The starting design is a 122-residue nanobody modelled against a lipoprotein from Enterobacterales, with all three CDRs resting on a patch of target loops and short stretches of strand. The structures and binding changes here are all computed predictions, not measurements.

Target sequence: MKTLNFLSRAAVIGSAFGLLCGCDNRPDRTLSPREEAKWVTVTFRVPEGITLKPAELLYRSEQCKSVRYNSSNEPHNIPGYNDVEQPFSSQDGSDSRRLRVAVDGGGSCHWQLNSLMVSFRIAGDNPLVKGKEVIDTSYIFDFGDYGLSDGYGTGRAKAFGGEQLALKTDFFPMVVHHIDNKLDLSLFGGDTGREQWRRRYKIVNAKRIDIEPQIHLTKVVELVPPAIRPGNLTATYPDGSSEEIPYIYPDYNKLLSMK

Starting nanobody: EVQLVESGGGLVQPGGSLTLSCAASGFDVRFYTMAWYRQAPGKKRELVAGIVFYSDIRYMDSVKGRFTISRDNAKNSVYLQMNSLRAEDTAVYYCARSLSVDPSDESYYDSWGQGTLVTVSS

Co-folded model of the target and the binder:
Amino acid sequence: MKTLNFLSRAAVIGSAFGLLCGCDNRPDRTLSPREEAKWVTVTFRVPEGITLKPAELLYRSEQCKSVRYNSSNEPHNIPGYNDVEQPFSSQDGSDSRRLRVAVDGGGSCHWQLNSLMVSFRIAGDNPLVKGKEVIDTSYIFDFGDYGLSDGYGTGRAKAFGGEQLALKTDFFPMVVHHIDNKLDLSLFGGDTGREQWRRRYKIVNAKRIDIEPQIHLTKVVELVPPAIRPGNLTATYPDGSSEEIPYIYPDYNKLLSMK
Amino acid sequence: EVQLVESGGGLVQPGGSLTLSCAASGFDVRFYTMAWYRQAPGKKRELVAGIVFYSDIRYMDSVKGRFTISRDNAKNSVYLQMNSLRAEDTAVYYCARSLSVDPSDESYYDSWGQGTLVTVSS
Repeated sequence: MKTLNFLSRAAVIGSAFGLLCGCDNRPDRTLSPREEAKWVTVTFRVPEGITLKPAELLYRSEQCKSVRYNSSNEPHNIPGYNDVEQPFSSQDGSDSRRLRVAVDGGGSCHWQLNSLMVSFRIAGDNPLVKGKEVIDTSYIFDFGDYGLSDGYGTGRAKAFGGEQLALKTDFFPMVVHHIDNKLDLSLFGGDTGREQWRRRYKIVNAKRIDIEPQIHLTKVVELVPPAIRPGNLTATYPDGSSEEIPYIYPDYNKLLSMK
Repeated sequence: EVQLVESGGGLVQPGGSLTLSCAASGFDVRFYTMAWYRQAPGKKRELVAGIVFYSDIRYMDSVKGRFTISRDNAKNSVYLQMNSLRAEDTAVYYCARSLSVDPSDESYYDSWGQGTLVTVSS
């Protein structure tokens, strides 16, 4: 009787192990930089009325690949994909925030930094926010080439070969009216076709990135759809002047003249 | 980075239906003009449908009433529902992002997907 019960327990245990073995395909996304890893330091000076989000990091891995399908529905492997959030550290009562980002992320998948995105928005207690969907504004720093939007049309990430990148981009609140009467609010910093490099960089050698955005909260630009569609947007500037535009963005240089 | 990944293509009989999906990353689809283009063998790439920046929708004449473009902001995705498919709808379908309010102006598209094949045949 006792030996039969023991064998029955062993068989059940063996079956349970068999059922658990085949189910977890997720790669180890843990970063573990080695002592010799390259790092970049990012500082962000938080203006009054602005919320800074945790940085978003995109890592890639040659060891831990992902499957993609081409236009003929055929599978192929690409380098692995690992999105990581990393909060900034605050300093004793200052408006400065600091982040150290490993370029060589390490871990079992040997993660390599491909892109770093620093996002911020108008704080929710600003009266401008009422009745609007608030949009993040971002700086993007590319360290690798894989997965970049360098296909059609952009190719506009500005290459930066120096060791310290310092950014003081001017931003203006932008309100977009939609035909369904919804309103969006963002901070516009020149993300037109020709101006995208003001917020997107290809990093070659930088060890420091220092960001101090210049936020002009009282200088609102408004985009209104045409009454007869299709047609151009009407952009209304802080001085009350307006123009019709064929693009999704207003004239940044005109806004700069009004700061 | 900006990426556009199409899926949902396949072989279908005339009169059938397919749903194409475009998963976007590195930007918010809500704040751009988004479009589906198609290219049949030996032909120029042509606009199929677009969601304009201010949320208006455009279709090419031959697909009006049969195709529906939509977006899902929570999934950061754009869709093309294709009904009553015809042999002339056979093409590679591309998702694209534009900086223009005119989705038919191909010169303002700054990002394209790799495409997904739709074949309509008996």

Numbering is sequential along each chain, without an antibody scheme. In CDR1, R30 forms salt bridges with target E133 and D184, F31 lies against target I135 and D184, and Y32 against target I248. In CDR2, F53 and Y54 cover a hydrophobic patch around target L233, while S55 and D56 add polar contacts. CDR3 runs alongside target P246 to I248, with L99 and V101 making backbone hydrogen bonds. Each step modifies the best design so far, which I call the template.

The first step is P103L. What it does, basically, is boost predicted binding. Neither proline nor leucine at this CDR3 position keeps a steady contact with the target, but the pose shifts and binder R58 gains a hydrogen bond to the backbone of target R229. The effect is presumably indirect, perhaps because removing proline's ring lets the loop settle differently. L103 goes into the template.

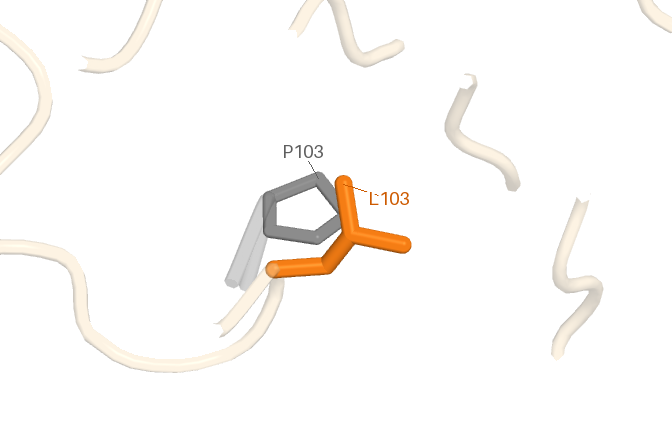
P103L, with no target residue near enough to draw; close-ups show the old side chain in gray, the new one in orange and target residues in blue. In every panel, a dashed line is a polar contact in that particular model; the text goes by what most predictions agree on, which may be fewer bonds.

Next come G26I and R97N together. Think of the pair as a predicted upgrade to binding. In CDR1, a glycine with no steady contact becomes an isoleucine that reaches target L148 and R200. In CDR3, asparagine removes a positive charge that sat near target R156. The binder repositions, with its L99 meeting target Y249 and its D110 gaining a backbone hydrogen bond to target R156. Added packing and reduced repulsion are both plausible causes, and this step cannot separate them. Both substitutions are kept.

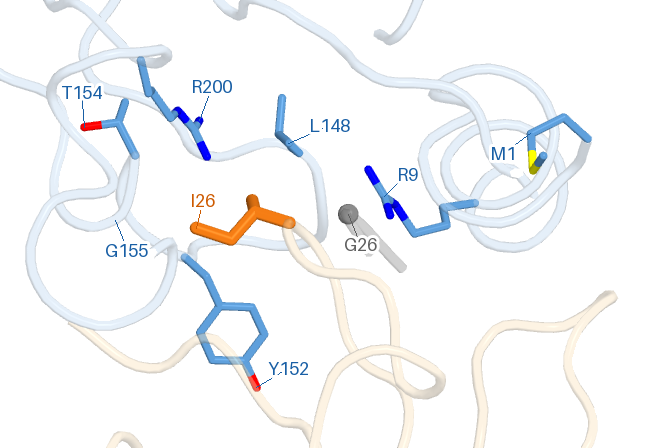
G26I, with target residues including L148, Y152 and R200.

The binder with S100Y should bind the target less avidly than the template, by prediction. This CDR3 serine hydrogen-bonds to the backbone of target P246. Tyrosine trades that bond for packing against target P246 and Y247, the pose moves, and binder Y108 loses its own packing on target Y247. Binder V2 and I26 lose contacts too. A short hydroxyl side chain seems to suit the spot better, and S100 stays.

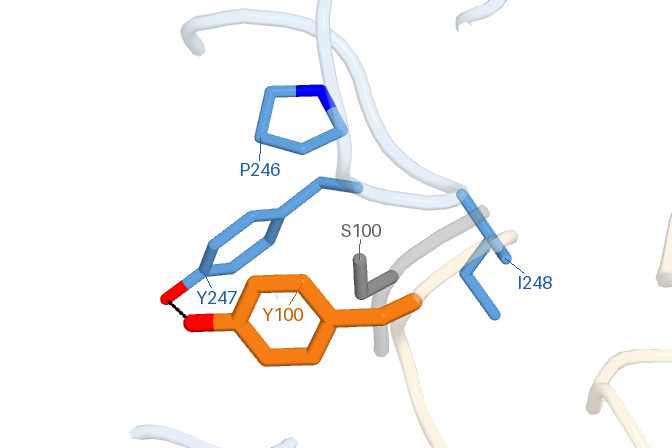
S100Y beside target P246, Y247 and I248.

What S100W does at the same position is reduce predicted binding. Tryptophan also lies against target P246 and Y247 without the serine's hydrogen bond, and binder Y108 again loses its packing, while binder Y54 and D110 each give up a contact. With two aromatics behaving alike, I infer that a large ring here competes with a neighbour for the same surface. The template keeps serine.

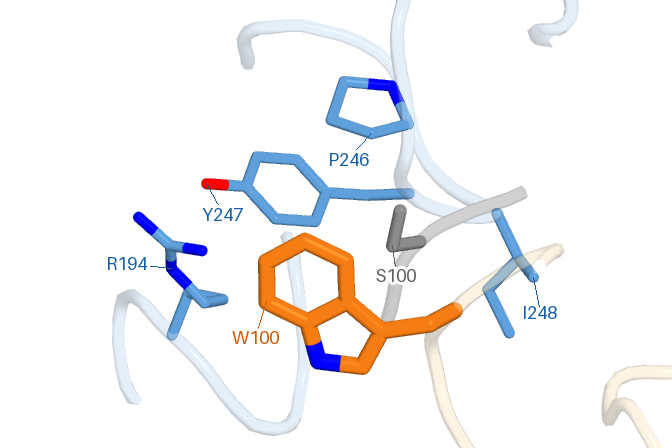
S100W with target R194, P246, Y247 and I248.

Over in CDR1, think of Y32L as a downgrade to computed binding. Tyrosine hydrogen-bonds to target T192 and rests on target I248, whereas leucine has no hydroxyl and only grazes target I248 and Y249. As the pose adjusts, binder F31 picks up target D184, but binder V2, L99 and D110 each lose a contact. Leucine apparently offers too little to make up for these changes, so it is dropped.

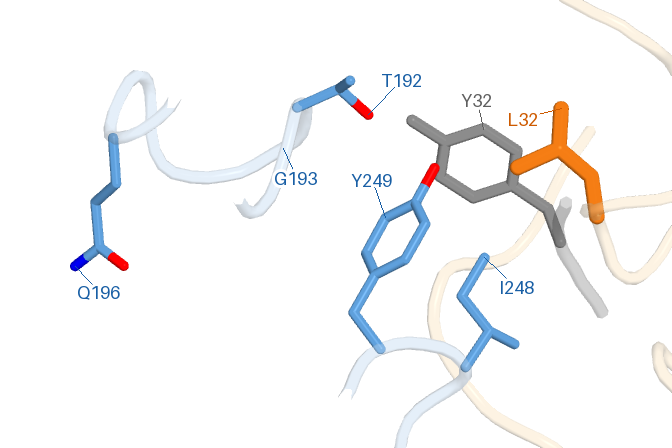
Y32L among target residues including T192, I248 and Y249.

With D56Q, the binder is expected to hold the target less avidly than the template does. The CDR2 aspartate sits against target I179 and R229 and forms a salt bridge with the arginine. Glutamine still touches target R229, but it is neutral and no longer meets target I179. The missing charge pair is the likeliest cause, although binder V2 and I26 also lose contacts. D56 is retained.

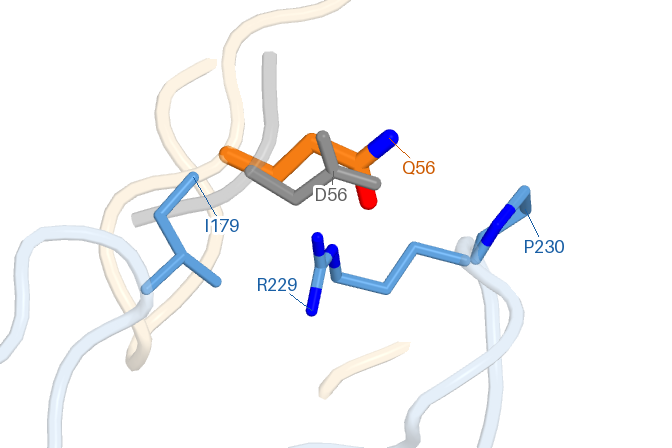
D56Q next to target I179, R229 and P230.

The next step combines F31I with N97R, which restores the original arginine. What the pair does, in the model, is strengthen binding. At binder position 31, isoleucine keeps the hydrophobic contact with target I135 and gives up the one with target S186. Binder R97 just brushes target T192, where asparagine had no steady partner. Elsewhere, framework V5 meets target R68, framework Q114 hydrogen-bonds to the backbone of target Y69, and binder I26 exchanges target R200 for F6. Neither substitution can be credited alone, and both carry forward.

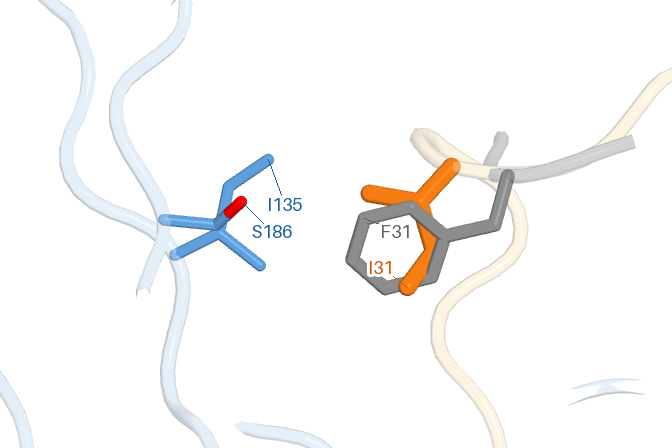
F31I with target I135 and S186.

Think of I26M plus Y54L as a large downgrade to predicted binding. Binder Y54 spreads across target I179, P225, P226, R229 and L233 and hydrogen-bonds to the backbone of target G231. Leucine keeps the backbone pairing with target I179 and adds a backbone bond to target H178, but packs only against target P225 and L233. Meanwhile the pose shifts, and binder position 26 moves from target F6 and L148 to S115 and M117. I suspect the lost ring, though either substitution could contribute. Neither is kept.

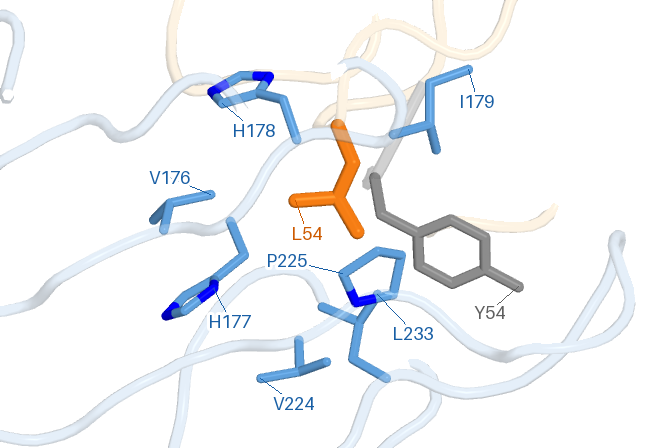
Y54L with target residues including H178, I179, P225 and L233.

The binder with Y32G is predicted to bind more avidly than the template. Glycine gives up the hydrogen bond to target T192 and scarcely reaches target I248, so its own contacts do not explain the result. Next door, binder I31 gains packing on target Y249, while binder V5 and F53 lose target R68 and L223, respectively. Perhaps glycine gives CDR1 room or backbone freedom that leucine could not, although leucine was tried while position 31 was still phenylalanine. G32 joins the template.

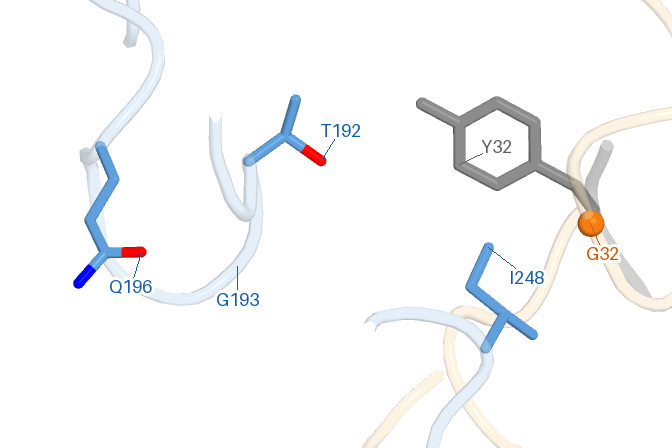
Y32G near target T192, G193, Q196 and I248.

What V101Y does is cut predicted binding sharply. This CDR3 valine fits against target L233 and P246 and pairs its backbone with that proline. Tyrosine touches more residues, reaching target P230, G231 and N232 and hydrogen-bonding to the last, but loses both target L233 and the backbone pairing. Binder F53 also comes off target V176. A compact fit seems to matter more here than a longer reach, so valine stays.

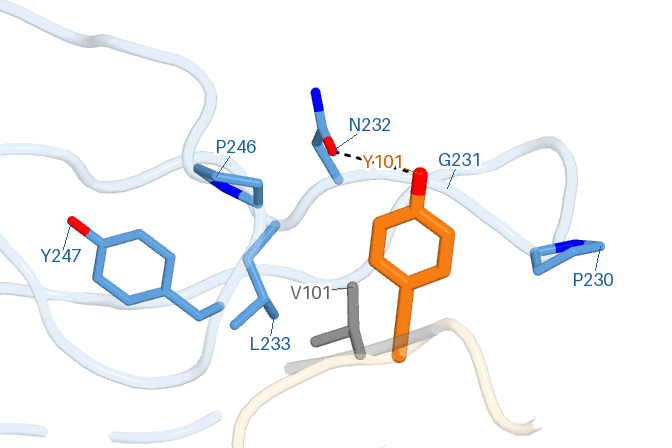
V101Y with target P230 to L233, P246 and Y247.

Think of Y54N as a major downgrade to modelled binding. Asparagine makes backbone hydrogen bonds with target H178 and I179, but all of tyrosine's packing disappears, along with its bond to target G231. Binder I26 and R58 lose contacts as well, while framework Q3 gains one with target D150. This substitution isolates position 54 and suggests that backbone bonding cannot replace a broad ring lying against prolines and aliphatic side chains. Y54 remains.

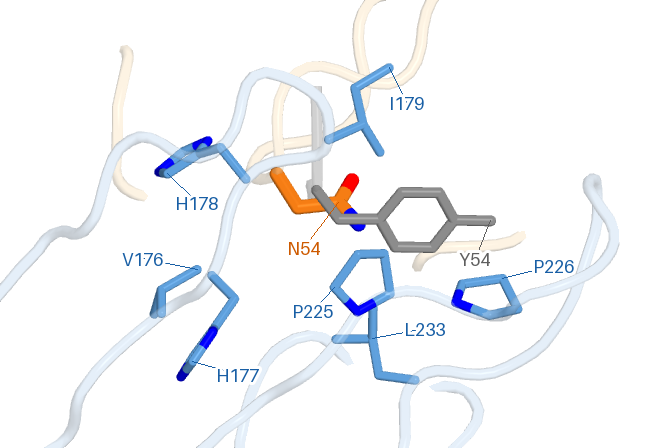
Y54N among target residues including I179, P225, P226 and L233.

With G32L and S98R together, expect the binder to bind far less avidly than the template. Both positions make only glancing contact with target I248 before and after, and leucine also skims target Y249. The pose changes, however, and CDR1 loses packing: D28 on target I135, R30 on target E133, and I31 on target Y249. Extra bulk may push the loops out of place, but which substitution is responsible is unresolved. Both are discarded.

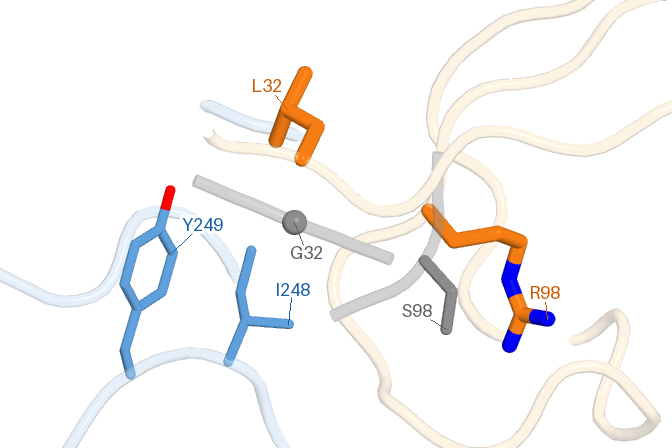
G32L and S98R beside target I248 and Y249.

What R97S does, basically, is greatly reduce predicted binding. The arginine hardly touches target T192 and serine has no steady contact, so direct contacts explain little. The binder shifts, its F27 finding target M117 and I140 and its R30 bridging to target D184, while its I26, D28 and R30 lose packing. Arginine may help support the loops in this template. That also cautions against crediting R97N for the earlier paired gain. The template keeps R97.

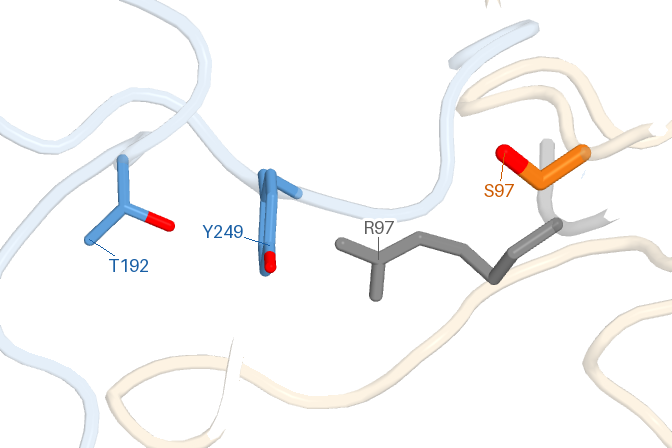
R97S with target T192 and Y249.

Think of Y54A with V101P as a severe downgrade to computed binding. The model cannot place this variant reliably, so there are no new contacts to interpret. Chemically, alanine removes the ring that covered target P225 and P226, and proline lacks the backbone NH that valine can donate to target P246. Either could be damaging, and neither is adopted.

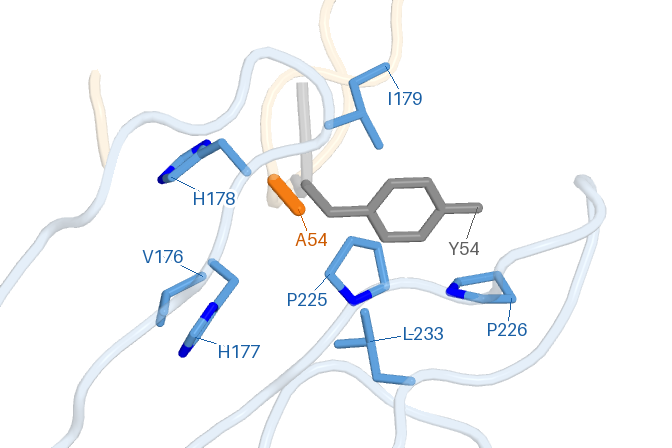
Y54A with target residues including V176, I179, P225 and L233.

The binder with D28F and S55A is predicted to bind much less avidly than the template. Binder D28 lay against target I135, whereas phenylalanine finds no steady partner. Alanine at binder position 55 still touches target H178 but cannot make serine's hydrogen bond to it. In the shifted pose, binder F27 gains packing, while binder R30 loses target I135 and E133, salt bridge included. The cost could come from either loop, and the template is unchanged.

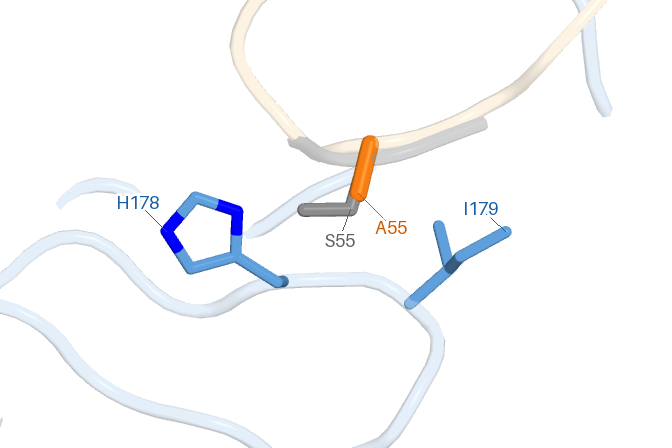
S55A beside target H178 and I179.

The best design overall is the template reached with Y32G. It carries G26I, F31I, Y32G and P103L, with position 97 back at arginine. Its predicted binding is far better than the starting design's, and its interface is modelled with confidence.

Final sequence: EVQLVESGGGLVQPGGSLTLSCAASIFDVRIGTMAWYRQAPGKKRELVAGIVFYSDIRYMDSVKGRFTISRDNAKNSVYLQMNSLRAEDTAVYYCARSLSVDLSDESYYDSWGQGTLVTVSS

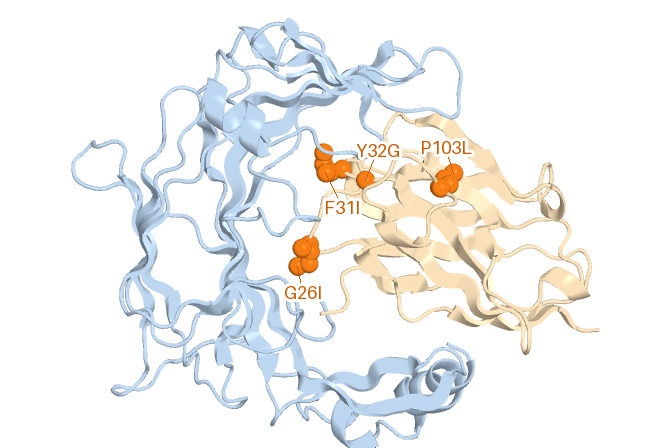
The whole final complex, with the target pale blue, the binder pale orange and side chains that differ from the start as orange spheres.

For this target, the predictions favor preserving the contacts of CDR2 and CDR3. In CDR2, that means tyrosine at 54 over the patch around target I179, P225 and L233, and an acidic residue at 56 facing target R229. In CDR3, it means a small hydrogen-bond donor at 100 and a compact hydrophobic residue at 101, with backbone pairing along target P246 to I248. Binder R30, F53, S55, L99 and Y108 also carry the modelled interface, though none is tested alone.

Around that core, the predictions favor glycine at 32, arginine at 97 and leucine at 103, all apparently acting indirectly. Isoleucines at 26 and 31 meet hydrophobic target residues, with the caveat that each arrived in a pair. They argue against large aromatics at 100 or 101, a smaller side chain at 54, glutamine at 56, leucine at 32 and serine at 97.